# An antibody Fv against a DUF5675 domain-containing protein

Here is our target, a DUF5675 domain-containing protein: MEFTLHRTYYKKGTNSALFFKGLFMGFVIELPWLENRKIISCIPEGTYKLRPRFSEKFKHHLQLENVPGRNLILIHPANDALKELEGCIAPVTHLTGIGKGSASRLLFQKIVSSCYQAFERKEKVFLTIKS

And here is the starting Fv: VH: EVQLVESGGGLVQPGGSLRLSCAASGFTFDEYFIHWVRQAPGKGLEWVASIFPYTERTSYADSVKGRFTISADTSKNTAYLQMNSLRAEDTAVYYCARDLDPKISPLINGYLEYWGQGTLVTVSS VL: DIQMTQSPSSLSASVGDRVTITCRASQSNIDNLLAWYQQKPGKAPKLLIYSDDKLASGVPSRFSGSRSGTDFTLTISSLQPEDFATYYCQQYQGGARITFGQGTKVELK

Predicted starting complex, target first:
């Protein structure tokens, strides 16, 4: 199972289109690219394996494995990258501005459901980030 | 010759307001976190607030959240700390500080390499 | 929030002594690296150690840092007259927050 993220970089955020098997699924917001610096930058482009994760804050969600120089890079709901993200990836149903969107939880739940069904089949899930 | 110069400290009554300034020179201002750290007389260091001027991302200690506002003016290479609803426990020397050079550690933030000499804020009747 | 507890809160030592200061984090987070600062009376703090064990520019090699789990140690291998000061540990936490230990004063015996 493979998702593809097509980034467009801006000073105050990064907006992306999210695809699954060539099908447009919605958008993603992230922090701007600032040399992979913790807290302030999105993560490097590349292909990352996803694994399931649980927390009280996000319940069932997803973690990216082996992100260079980063830990706890998650896919979780958020509508404002500069306010809510420290390098994580937030699906959004609509873009409302640079690094901003709406109805994040709606798209997030669809992605998590699809990924967790794949995990039950013992299928690997990957996210490819490119521009 | 990185320099940070704090100003705006003084005597203020409880409930009052004060604005501190941190004038920066010798580096590209908007590429570094700027932090405010305070030290009450005879006490330890307490982080107050941080800003990354390029994106205007801010963060605050719980003890000042809702009362203090950090901001930056990149045209003047200056960070500010607006302090409202001041309390006696806000009495301290206030330092501004800059992060370690990202060329040394681009994946690590929050190491305070350069410090100003501080400005004293006294909150007293 | 992660709390940083230093021990001891003060110590008396002689020139030439080996001095060890400990900082303990309340939670295990391997990704939250530690810094150490030196502060002399009436002066701003000075960065000594970053990333647990890396010397800041111009810091003498008698200073060293190490980590074991949630315990972090600053060691001065042979105390010099200029090393009498207060030492603070500091950790960068999630949410762009910074936490300092309460400090350790090193005094001449």

The site is mostly loops. Target residues L34 to I40 mix hydrophobic and basic side chains, and target K11, K12, N71, L82, L85 and E86 also meet the antibody. Numbering runs sequentially along each chain, not by an antibody scheme.

Every structure and outcome here comes from a model's prediction, not from an experiment. We compare each design with the incumbent, the best so far.

## Heavy I108Y + light G94S

We begin with heavy I108, which has no stable contact, and light G94, which grazes target E86. Replacing both is predicted to improve binding, and this design becomes the incumbent. Heavy Y108 now rests against target K38, which also gains a salt bridge to light D31 and a backbone hydrogen bond to heavy L107. A ring along the lysine's hydrocarbon stem plausibly helps, though we cannot separate the replacements.

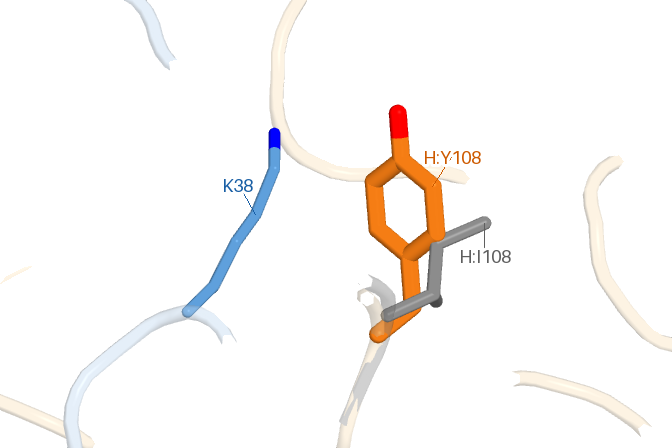
Heavy I108Y beside target K38, with the old side chain gray, the new one orange and the target blue. Dashes in these pictures mark polar contacts in a single prediction; only those that persist from model to model count as bonds in the text.

## Light D31L + light A96V

Light D31 pairs with target K38 and hydrogen-bonds to target N71, while light A96 brushes target I39 and E86. The design is far inferior by the score, so the incumbent stays. The leucine finds no lasting partner, and the valine adds nothing. Losing the aspartate's polar contacts is the likeliest cause.

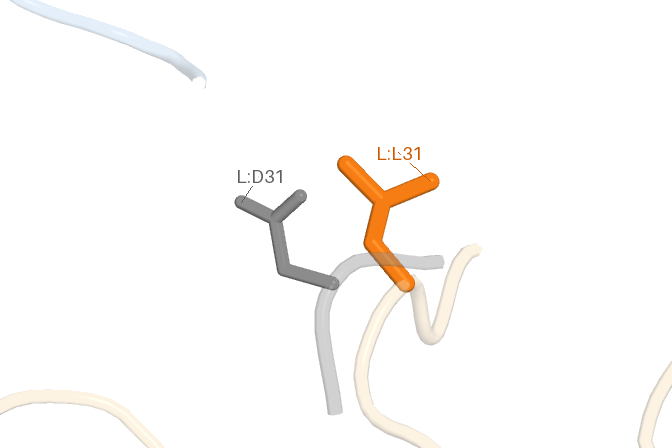
Light D31L, with the old binder laid onto the new pose and no target residue near enough to draw.

## Heavy P106G

Now take heavy P106, in CDR-H3, which only skims target R37. Glycine here is superior by the score, and we keep it. It makes just as little contact, but neighboring heavy L107 now lies against target R37. Perhaps removing the proline's constraint lets the loop settle.

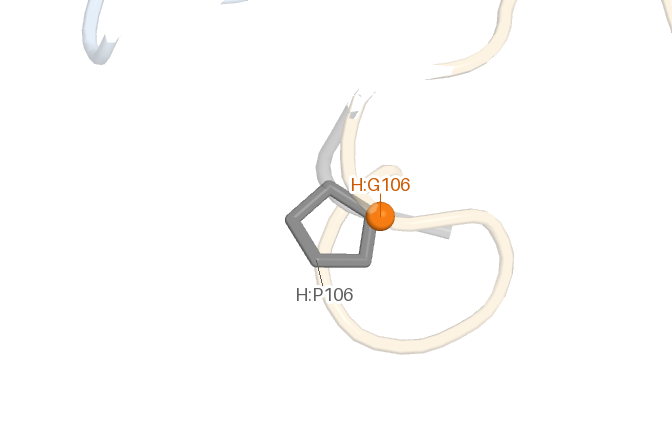
Heavy P106G, with no target residue near enough to draw.

## Heavy F33L + heavy T55A

Heavy F33 sits against target I40, and heavy T55 against target L82. Shrinking both is predicted to impair binding severely, and we keep neither. The antibody can no longer be placed reliably, so we have no new contacts to read. Either replacement may remove needed packing.

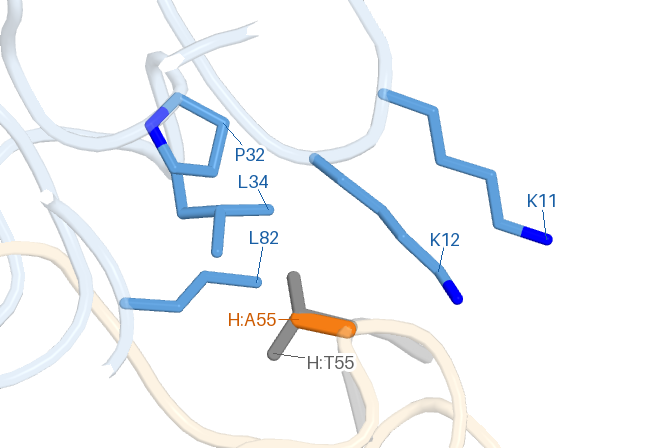
Heavy T55A, laid onto the earlier design's pose, with target K11, K12, P32, L34 and L82.

## Heavy Y108V + light S94V

Heavy Y108 lies along target K38, and light S94 hardly reaches target E86. With two valines, the design is far inferior by the score and is dropped. Heavy V108 still meets target K38, but that lysine loses its salt bridge to light D31, and heavy L107 leaves target G69. A short, branched side chain may support this arrangement poorly.

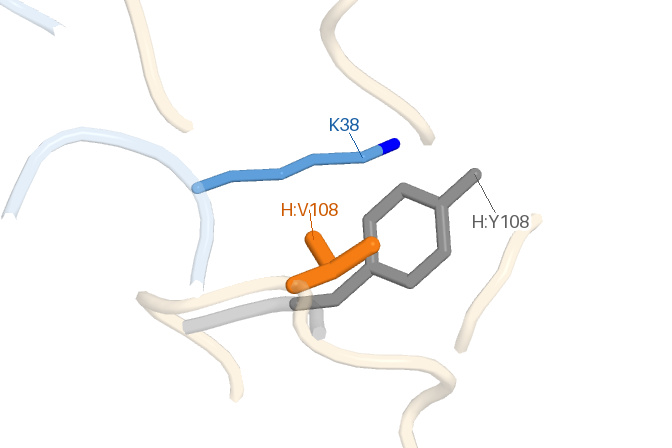
Heavy Y108V beside target K38.

## Heavy F33V

Here heavy F33, the partner of target I40, changes alone. Valine is predicted to impair binding greatly, so phenylalanine stays. No trustworthy pose emerges, but this time we can assign the loss to one position. Valine is probably too small to cover the isoleucine.

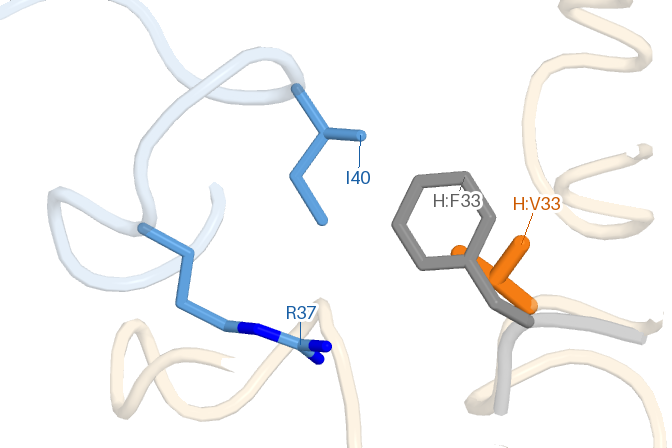
Heavy F33V, laid onto the earlier design's pose, with target R37 and I40.

## Heavy F29D + heavy F33W

Heavy F29 has no persistent target contact, while heavy F33 covers target I40. The pair is superior by the score and gives us a new incumbent. Heavy W33 keeps that packing, and heavy D29 stays unengaged. Target R37 regains its starting contacts with heavy E31 and F52, but loses a hydrogen bond to heavy N109. The broader ring may fill the space better, although heavy D29 could contribute indirectly.

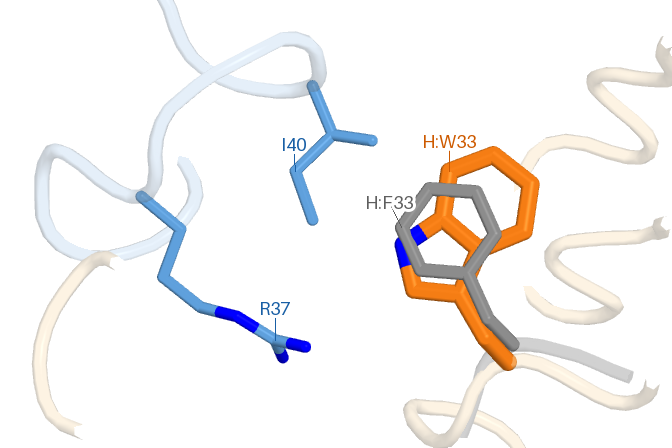
Heavy F33W beside target R37 and I40.

## Heavy N109A + light Y92W

Heavy N109 hydrogen-bonds to the backbone of target K38, and light Y92 grazes target I39. Together the replacements are predicted to improve binding, and both go forward. Light W92 presses against target K38 and I39. The alanine gives up its predecessor's hydrogen bond, and light D31 loses its own to target N71. The added packing may outweigh both losses.

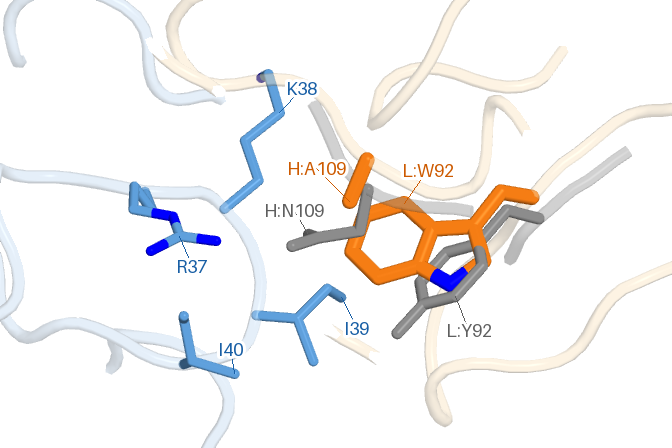
Light Y92W + heavy N109A, with target R37, K38, I39 and I40.

## Heavy Y108L + light S94D

We return to heavy Y108, on target K38, and light S94, at the fringe of target I39 and E86. By the score this design is inferior, and the incumbent holds. Leucine still reaches target K38, but light W92 no longer does. The ring may be missed, or the new aspartate may be repelled by target E86.

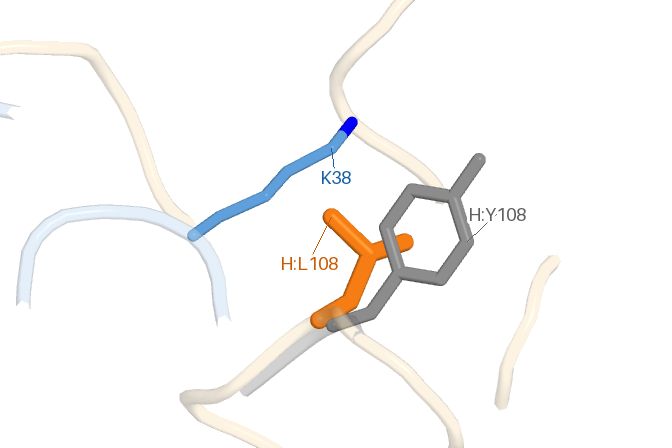
Heavy Y108L beside target K38.

## Heavy L107G + heavy A109P

Heavy L107 nestles among target N36, R37 and G69, and bonds backbone to backbone with target K38. Heavy A109 has no regular partner. This pair is predicted to impair binding sharply and is set aside. The backbone bond survives and the proline meets target I39, but the leucine's packing is gone. That suggests its side chain matters, though proline could also strain the loop.

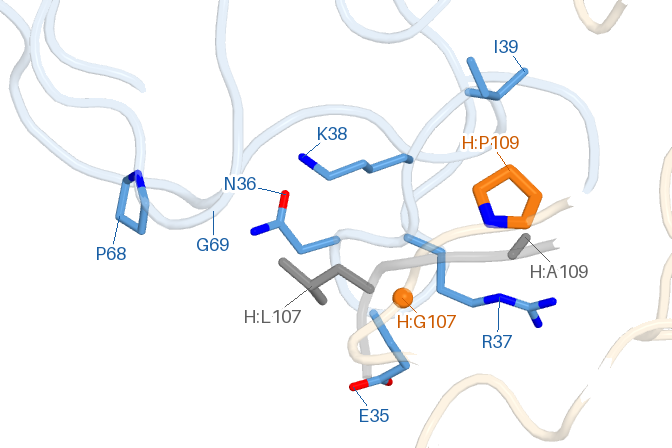
Heavy L107G + heavy A109P, with target E35 through I39, P68 and G69.

## Light I30S + light G95Y

In the incumbent, light I30 leans on target N71 and L72, with a backbone hydrogen bond to the former. The backbone of light G95 bonds to target E86. The result is inferior by the score, so neither replacement stays. Tyrosine keeps its backbone bond and adds a hydrogen bond to target K57, but serine disengages. The new bond apparently cannot repay the lost contacts.

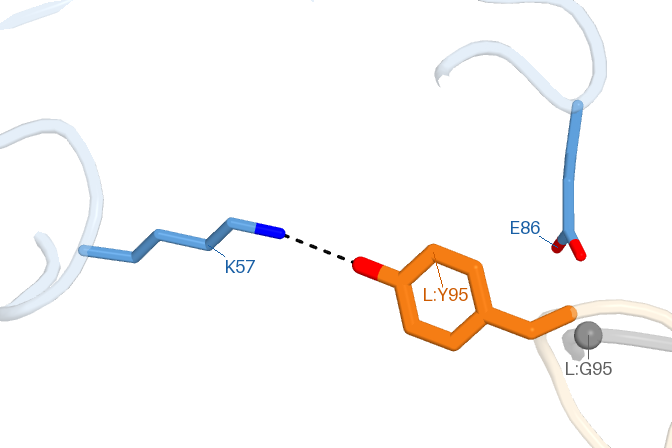
Light G95Y with target K57 and E86.

## Heavy W33I + heavy L107G

Heavy W33 covers target I40, while heavy L107 engages target N36 through K38 and G69. Far inferior by the score, this design leaves the incumbent in place. Its pose is too uncertain to interpret, but removing bulk from two packing positions is a plausible cause.

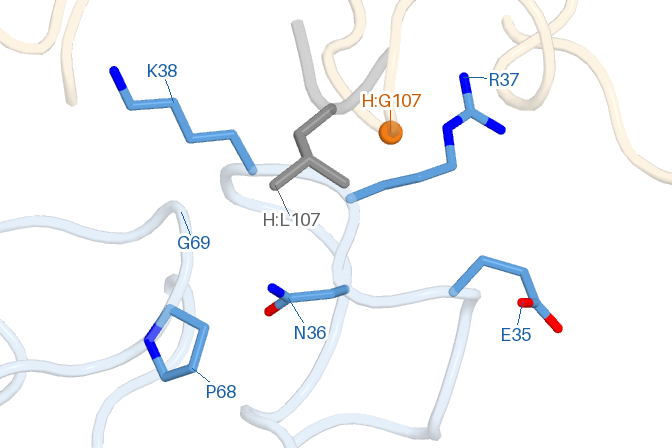
Heavy L107G with target E35 through K38, P68 and G69.

## Heavy Y54D + heavy R57I

In CDR-H2, heavy Y54 rests on target K11 and L34. Heavy R57 forms a salt bridge with target E86 and hydrogen bonds to the backbones of target I39 and L85. Replacing them is predicted to impair binding heavily, so both remain. Isoleucine finds target I40 and L82 but cannot make arginine's polar bonds, and aspartate merely brushes target K12. Both losses may matter.

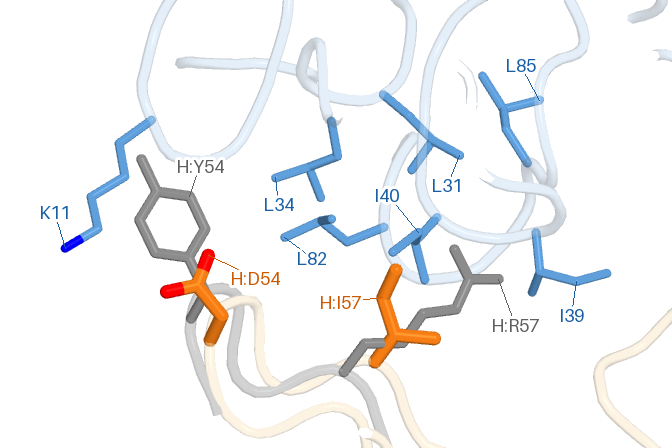
Heavy R57I + heavy Y54D, with target residues including K11, L34, I39, I40, L82 and L85.

## Heavy Y54K + heavy E56Q

Heavy Y54 contacts target K11 and L34, and heavy E56 pairs with target K12. The design comes out far inferior by the score and is discarded. Lysine keeps the tyrosine's partners, but glutamine loses the salt bridge. Adding positive charge while removing negative charge probably suits two target lysines badly.

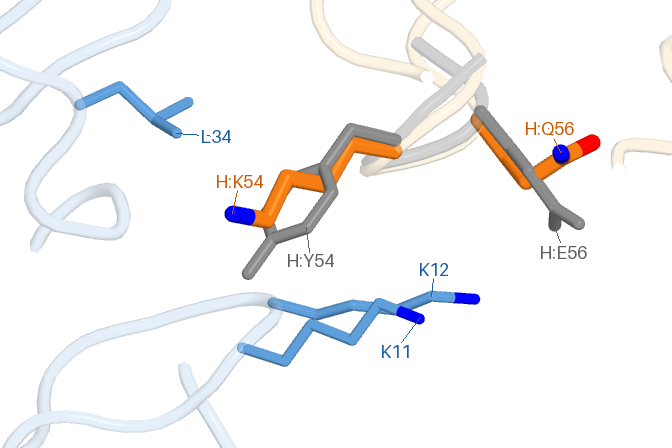
Heavy Y54K + heavy E56Q, with target K11, K12 and L34.

## Heavy F29D + F33W + P106G + I108Y + N109A, light Y92W + G94S

These replacements make our best design, which is far superior to the start by the score and has a confidently predicted interface: VH: EVQLVESGGGLVQPGGSLRLSCAASGFTDDEYWIHWVRQAPGKGLEWVASIFPYTERTSYADSVKGRFTISADTSKNTAYLQMNSLRAEDTAVYYCARDLDPKISGLYAGYLEYWGQGTLVTVSS VL: DIQMTQSPSSLSASVGDRVTITCRASQSNIDNLLAWYQQKPGKAPKLLIYSDDKLASGVPSRFSGSRSGTDFTLTISSLQPEDFATYYCQQWQSGARITFGQGTKVELK

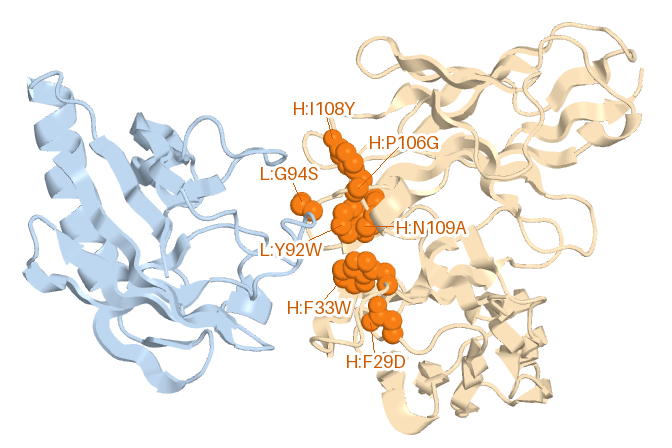
The whole final complex, with the target pale blue, the binder pale orange and side chains that differ from the start as orange spheres.

So what does this target want? The predictions favor large side chains around its L34 to I40 loop: an aromatic at heavy 33 on target I40, leucine at heavy 107 against target N36 and R37, and rings at heavy 108 and light 92 around target K38. They also prefer glycine to proline at heavy 106.

Around that core, they favor keeping heavy Y54 and light I30 for packing, an acid at heavy 56 for target K12, and arginine at heavy 57 for target E86 and the nearby backbone. Most of these preferences rest on paired replacements, so hold them loosely. The predictions argue against shrinking the core side chains, trading salt bridges for hydrophobic residues, and placing positive charge beside target K11 and K12.